The target was a xylose isomerase domain-containing protein.

Target sequence: MSHPSALLHPDLALSPVTLAPCAFEQAFKHTAHAGFKGIGLRYDQFEQYLAQGGTFDEVRGWLSEYGLHVAEAAFLAEWQYHGGLPLVSRRQRGGGADETRERLLHRLHAFLRHCEQFECANVTAVPALRETGELAVAAEEFASLCDLARPYGVRLCLEFMGTSPEISTLASATELVNLANRANGGVLIDTFLFHQGGSLVSDIERIAPERIFNVQLADAKDKPAAQLDMLADRLFPGEGVVPVQAIVNALLARGYDGWWTVELFNPDFARIDPASLAARAAASATALFDNSLTGRRIAGARA

Starting minibinder sequence: DDDDDDKKYILNARKEFEEKIKKYDDDDKKTLKAIFSNFLKYLILLFQFDGLSPDSITSEEFLNLVFKRFNKYKSR

A model of the two together, with the target as the first chain:
Amino acid sequence: MSHPSALLHPDLALSPVTLAPCAFEQAFKHTAHAGFKGIGLRYDQFEQYLAQGGTFDEVRGWLSEYGLHVAEAAFLAEWQYHGGLPLVSRRQRGGGADETRERLLHRLHAFLRHCEQFECANVTAVPALRETGELAVAAEEFASLCDLARPYGVRLCLEFMGTSPEISTLASATELVNLANRANGGVLIDTFLFHQGGSLVSDIERIAPERIFNVQLADAKDKPAAQLDMLADRLFPGEGVVPVQAIVNALLARGYDGWWTVELFNPDFARIDPASLAARAAASATALFDNSLTGRRIAGARA
Amino acid sequence: DDDDDDKKYILNARKEFEEKIKKYDDDDKKTLKAIFSNFLKYLILLFQFDGLSPDSITSEEFLNLVFKRFNKYKSR
Repeated sequence: MSHPSALLHPDLALSPVTLAPCAFEQAFKHTAHAGFKGIGLRYDQFEQYLAQGGTFDEVRGWLSEYGLHVAEAAFLAEWQYHGGLPLVSRRQRGGGADETRERLLHRLHAFLRHCEQFECANVTAVPALRETGELAVAAEEFASLCDLARPYGVRLCLEFMGTSPEISTLASATELVNLANRANGGVLIDTFLFHQGGSLVSDIERIAPERIFNVQLADAKDKPAAQLDMLADRLFPGEGVVPVQAIVNALLARGYDGWWTVELFNPDFARIDPASLAARAAASATALFDNSLTGRRIAGARA
Repeated sequence: DDDDDDKKYILNARKEFEEKIKKYDDDDKKTLKAIFSNFLKYLILLFQFDGLSPDSITSEEFLNLVFKRFNKYKSR
């Protein structure tokens, strides 16, 4: 059951990976000028900005000046193995095991504190390459991560993906987050990964609506799903073979009213003006909601 | 240094992968190469993360994951 204002005024965001190799500050500007309400935070880009002499207050200033919210923070990895202490993206590898755990905890704390300061609740959790062998074991580790994140007002958005043998579909992610049983543990639905992993639109009806924390929008080139490159073969919604409209309609029917972030990894975009990319991202995403609104008006008139 | 170890791991994994796929037909090779590329790109990203190194996953374990995913696609 969708909320009427979500149909009229969806919370649209843009991941700056769509504009790569656009400079960090310029991505905020282009995102706002295209009419997005939110921007995705790439934490490694933020840390690189700080390392080059930038400040948190400067980035907060851009958010205020451009009227943007941080829709999501990407990302935490390898949470399945370290007692819920994930890897946070960084350029430098650490030392021995004890020093590594202390450093991981320090970096997780810093990451979560920055999310809190940015008023960003949605944190992407990406599964490991290796499997734990048992979904219940993975669920215990995810629950531990959720517990660590809860004091910061953060919720973990599990992003199922084809590189994870045990967490490759919405169905398996749903089972995992249900087993973890944490109010701040839910899923991120990336429409490209949904398609690539073989998830079914009917699976959206089987997850509790309150477990759907975040949605990312992307279409895919016309290739067999097994041959898609998740970092190269993304297209604007409506330009490919992913049933993005059906996925969006199903999510709206479940009452999803969170962020919708366009995230398009495509190396060919490097040759296109970032302002043009942002405008196309906004237009293609907006069209999904215009189409849903038209369909609901027809259905409502017939009821 | 760490960059040299990462490059050596990647070269060895790729060499072993290319040998293992020789027995497959062209369409299966294409699927396997795409899966390997996706997994490798993600692994390379993880090498930039603190606390992960080539010792964290052997090339044999890595390739077993690639072929496990391939077999799942084939079984539908």

All structures and effects on binding described here were computed predictions, not measurements.

Trial 1 made the edits D6F/F49I/F62E. Binder D6 had formed a salt bridge with target R93, F49 had nestled among target F75, A77, L87, V88 and S89, and F62 had rested on target L129. With these edits installed, the binder was predicted to be far inferior, so the starting design remained the reference. No reliable pose emerged, leaving the cause unclear, although losing a salt bridge and putting a charge beside a leucine could both have hurt.

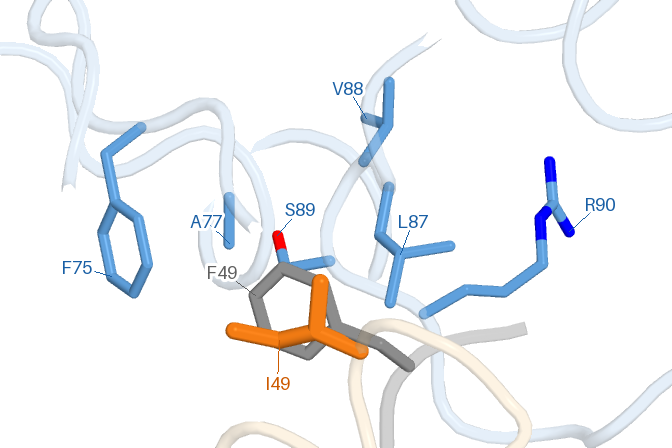
F49I overlaid on the earlier pose, with the old side chain gray, the new one orange, and target residues including F75, A77 and L87 blue. In every panel, a dashed line is a polar contact in that particular model; the text follows the consensus of the predictions, so the two can differ.

Trial 2 tested D27L/T31Q. Binder D27 had grazed target Q227, and T31 had hydrogen-bonded to it. Carrying both edits, the binder was predicted to be weaker than the reference, and the pair was dropped. Neither new residue held a steady contact, suggesting that the hold on Q227 mattered.

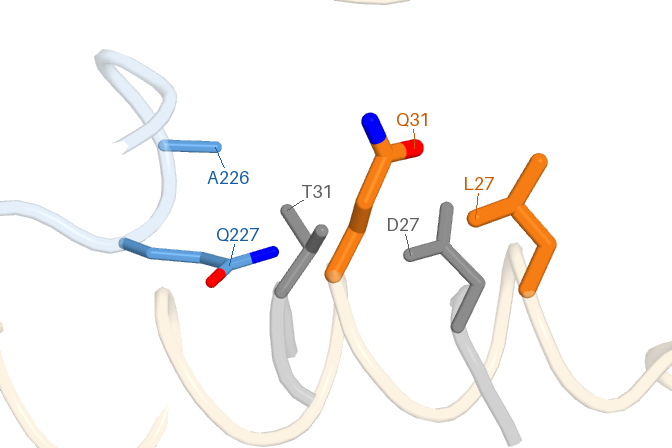
D27L and T31Q near target A226 and Q227.

Trial 3 made L52I in a binder loop, where the leucine's backbone had hydrogen-bonded to target R93. After L52I, the computed affinity was about the same, and the reference stood. The isoleucine only brushed target E78, so the backbone bond seemed dispensable.

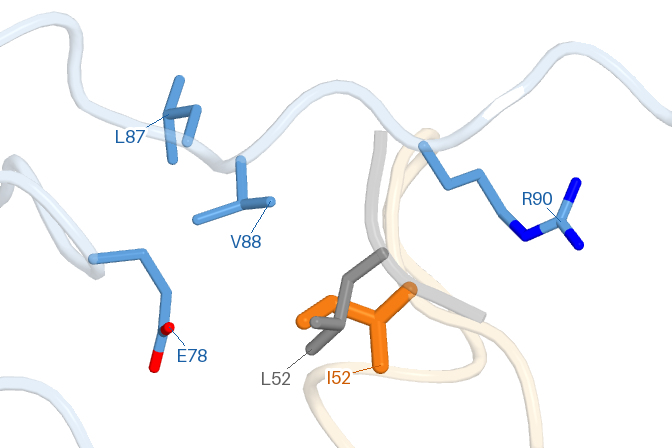
L52I with target E78, L87, V88 and R90.

Trial 4 introduced D50V. The aspartate had formed a salt bridge with target R103 and a hydrogen bond to the backbone of target G94. The D50V variant showed improved predicted binding and became the reference. Valine settled against target F75, A77, L87 and V88, while binder F49 traded target A77 and L87 for D44. Covering this hydrophobic patch with a nonpolar side chain probably outweighed the lost polar bonds.

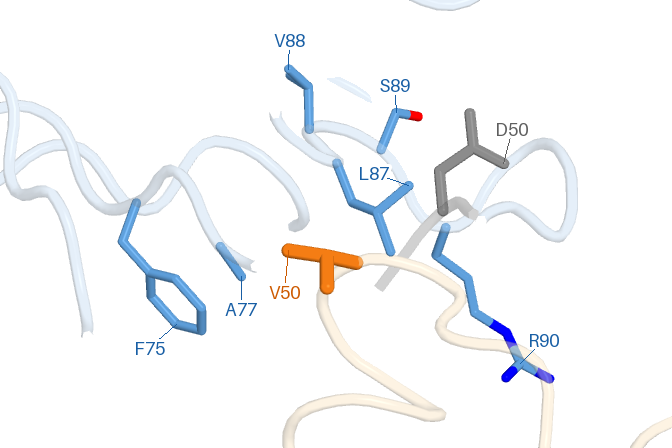
D50V near target F75, A77, L87 and V88, with the old binder overlaid on the new pose.

Trial 5 tested L46A at a leucine that had lightly touched target F75, A77 and E78. Introduced into this binder, L46A was a predicted setback for binding and was discarded. Alanine made no lasting contact, and binder L45 lost target F75. The leucine's bulk apparently supported this region more than its light contacts implied.

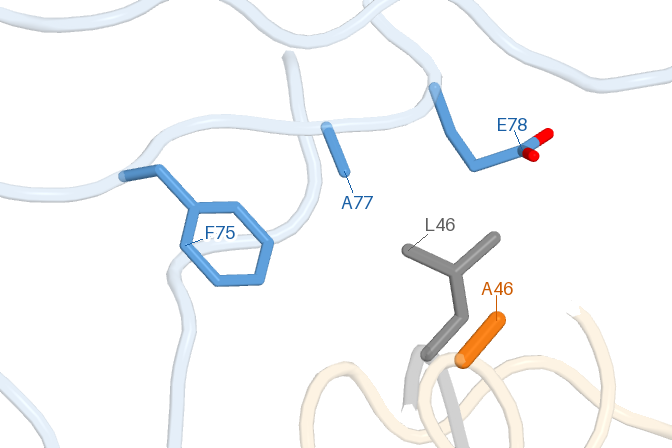
L46A beside target F75, A77 and E78.

Trial 6 combined L45M/F47H/Q48D. Binder L45 had leaned on target F75, the F47 backbone had hydrogen-bonded to target R90, and Q48 had skimmed that arginine. With these edits installed, the binder was expected to prove superior, and it became the reference. M45 only grazed target F75 and L231, D48 brushed R90, and H47 had no stable partner, which hardly explained the gain. Elsewhere, binder F39 and L65 reached target P165, so a subtle reseating may have helped.

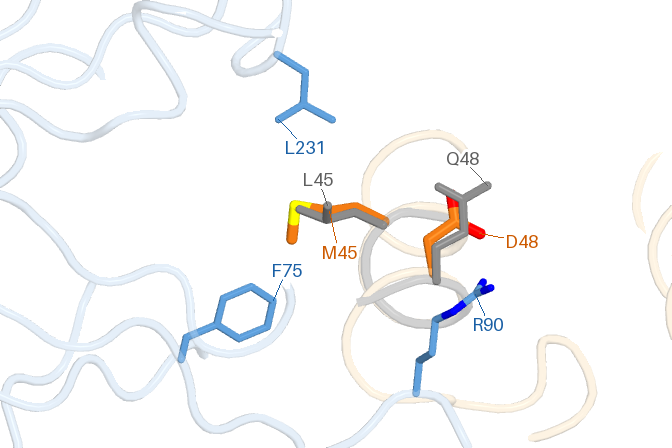
L45M and Q48D with target F75, R90 and L231.

Trial 7 paired F49I/P54V. Binder F49 had lain against target D44 and F75, with a backbone-to-backbone hydrogen bond to target R90, while P54 had made no steady contact. Carrying F49I/P54V, the design was predicted to be a stronger binder and replaced the reference. I49 kept those contacts and added target S89, while V54 stayed unengaged. Isoleucine may have fitted well beside binder V50, which was absent in trial 1, but neither trial isolated F49I.

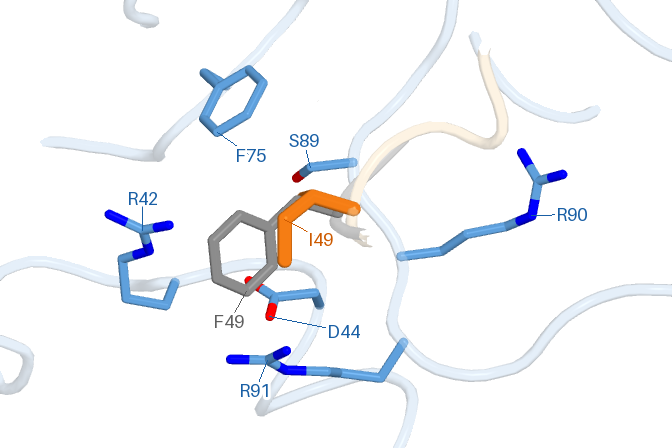
F49I among target D44, F75, S89 and R90.

Trial 8 tested L52F/R69Q. Binder L52 had contacted target E78 and L87, and R69 had hydrogen-bonded to the backbone of target Q196. After these edits, the modelled affinity was about the same, and neither was kept. F52 added target L129, Q69 moved onto target G162 and P165, and binder Y73 took over the Q196 bond. Losses elsewhere, including binder V50's contact with target A77, may have offset the gains.

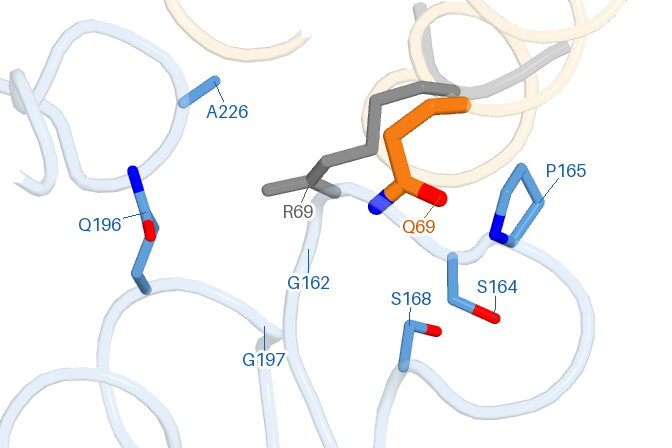
R69Q near target G162, P165 and Q196.

Trial 9 made S56E/R69Q. Binder S56 had only just reached target R130, and R69 had bonded to the target Q196 backbone. The variant showed essentially unchanged predicted binding and was set aside. E56 formed a salt bridge with R130, and Q69 rested on target P165. Surface salt bridges often gain little over contact with water, which may have applied here.

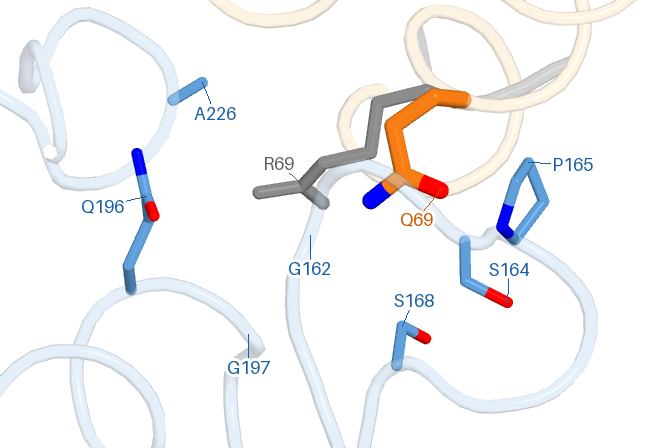
R69Q with target P165, S168 and Q196.

Trial 10 placed S53D at a binder loop position with no regular target contact. Introduced into this binder, S53D was computed to be neutral for binding and was not retained. Aspartate hydrogen-bonded to the backbone of target G95, but binder I49 and V50 both lost target S89, perhaps an even exchange.

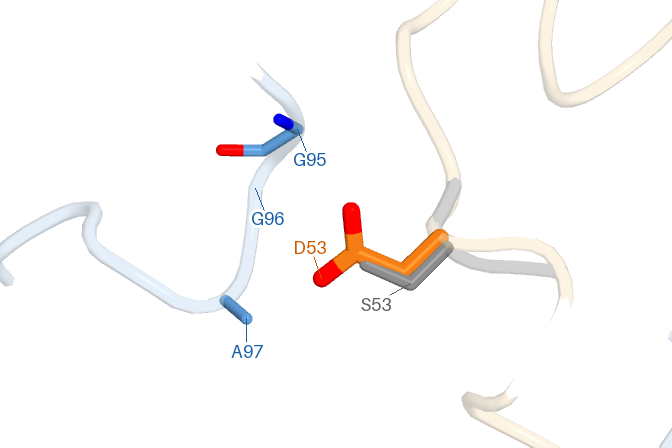
S53D beside target G95, G96 and A97.

Trial 11 tested F39Y/E61D. Binder F39 had sat against target L129, T163 and P165, and E61 against target R130. With the pair installed, the binder was expected to prove equivalent, so the reference stood. Y39 preserved the ring's contacts and hydrogen-bonded to the target G162 backbone, while the shorter D61 lost R130. The effects may have been small or may have cancelled.

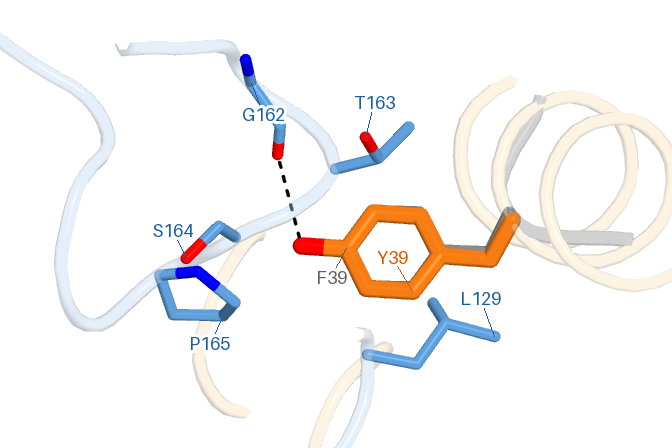
F39Y among target L129, G162, T163 and P165.

Trial 12 made R69Q alone, replacing the arginine that had bonded to the target Q196 backbone. Carrying R69Q, the binder was predicted to be no different from the reference, which was retained. Q69 met target P165, and binder Y73 again picked up Q196, probably compensating for the arginine.

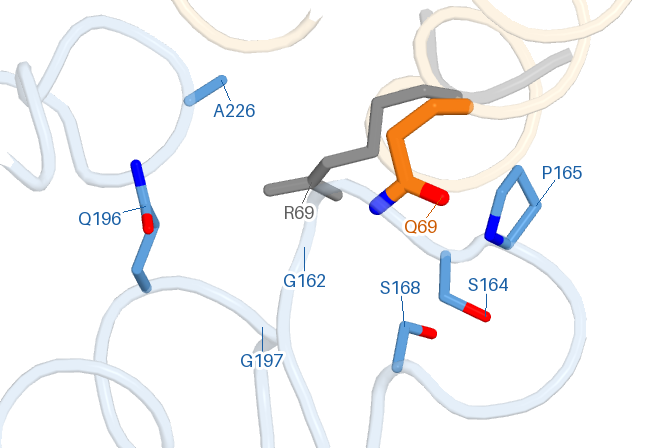
R69Q near target P165, Q196 and A226.

Trial 13 combined L46F/E61I. Binder L46 had touched target F75, and E61 had lain along target R130. After these edits, the predicted affinity was far lower, and both were discarded. F46 contacted target F75, A77 and V126, but binder V50 lost target A77 and V88, and I61 lost R130. Since position 61 had released R130 without evident cost in trial 11, crowding by the larger ring seemed the likelier cause, though it was not isolated.

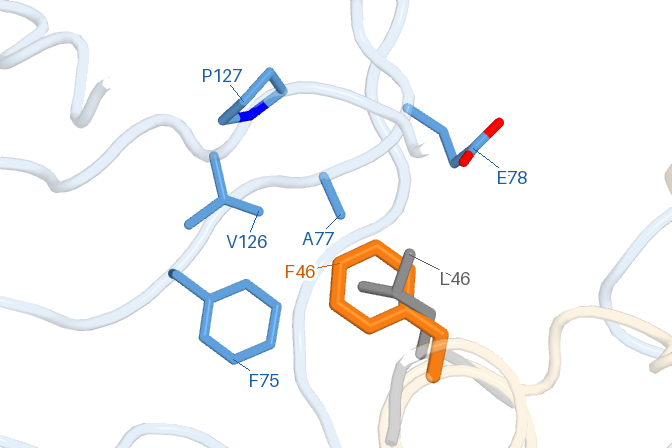
L46F with target F75, A77 and V126.

Trial 14 introduced A34T where the alanine had rested against target Q227. The A34T variant showed about the same computed binding and was not carried forward. Threonine kept that contact, suggesting room for a slightly larger side chain but no reward for it.

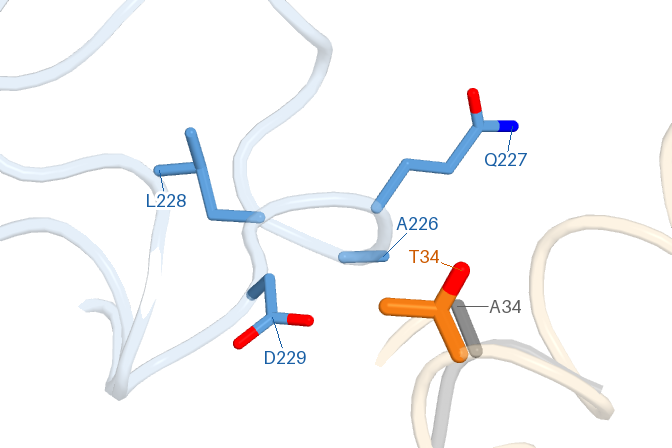
A34T beside target A226, Q227 and L228.

Trial 15 tested Y42F. The tyrosine had hydrogen-bonded to the target P127 backbone and nestled among target L129, M161, T163 and M230. Introduced into this binder, Y42F was predicted to be neutral for binding, and tyrosine stayed. Phenylalanine lost the hydrogen bond but kept the other contacts, so the ring probably mattered more than its hydroxyl.

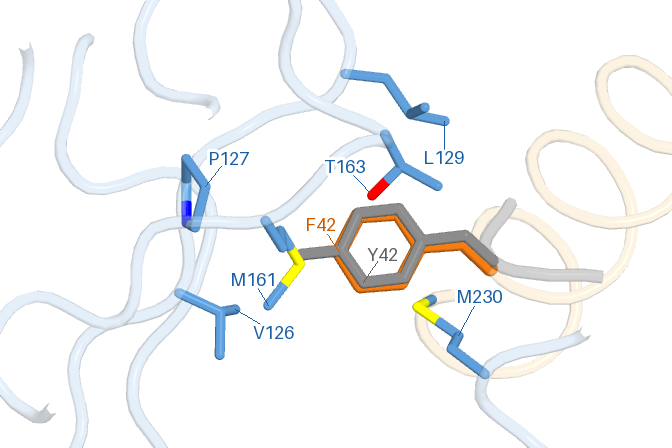
Y42F among target P127, L129, M161, T163 and M230.

Trial 16 made F62Y/K72H. Binder F62 had touched target L129, and K72 had hydrogen-bonded to target S168. With both installed, the binder was expected to prove equivalent, and the reference was unchanged. Y62 still met L129, while H72 had no steady partner, suggesting that the S168 bond contributed little.

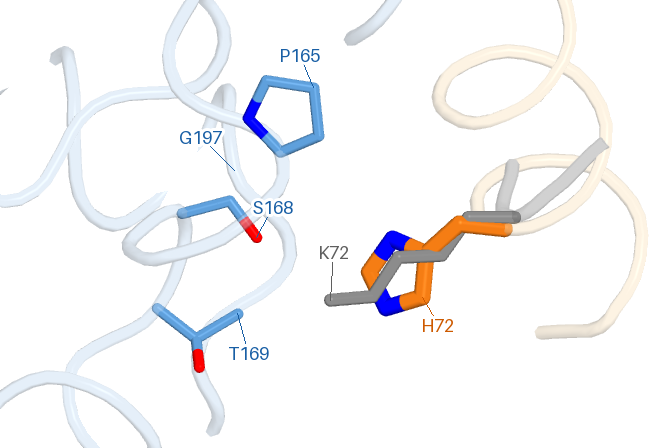
K72H near target P165 and S168.

The best design was the reference from trial 7, carrying L45M/F47H/Q48D/F49I/D50V/P54V. It was predicted to bind far better than the starting design, with a confidently modelled interface.

Final sequence: DDDDDDKKYILNARKEFEEKIKKYDDDDKKTLKAIFSNFLKYLIMLHDIVGLSVDSITSEEFLNLVFKRFNKYKSR

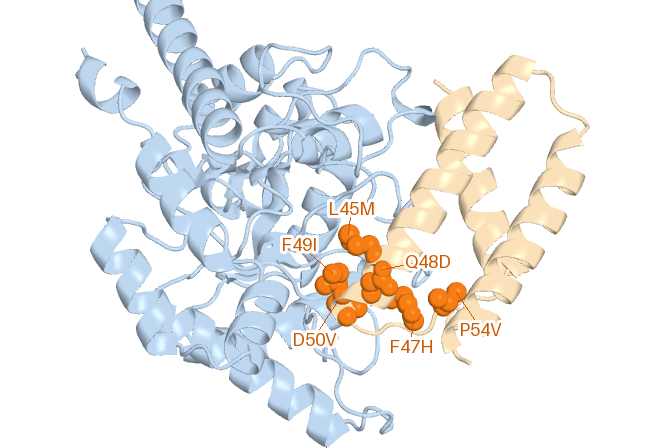
The final complex, with the target pale blue, the binder pale orange and the side chains that differ from the start as orange spheres.

The predictions favored aliphatic side chains around target F75: leucine at binder position 46, isoleucine at 49 (which gained together with P54V), and valine at 50, which also covered target A77, L87 and V88. L45M/F47H/Q48D was favored as a group. Around target L129, the modelled interface rested on aromatic rings at binder positions 39, 42 and 62, each tolerating phenylalanine or tyrosine, supported by binder L43, I57 and L65. Polar contacts included binder T31 with target Q227, and salt bridges from binder K41 and K68 to target D229 and E131, respectively. Extra polar bonds from the binder loop brought no clear gain. The predictions argued against aspartate at 50, against shrinking position 46 and probably enlarging it, and against edits that gave up the hold on target Q227 or, less certainly, put a charge beside target L129.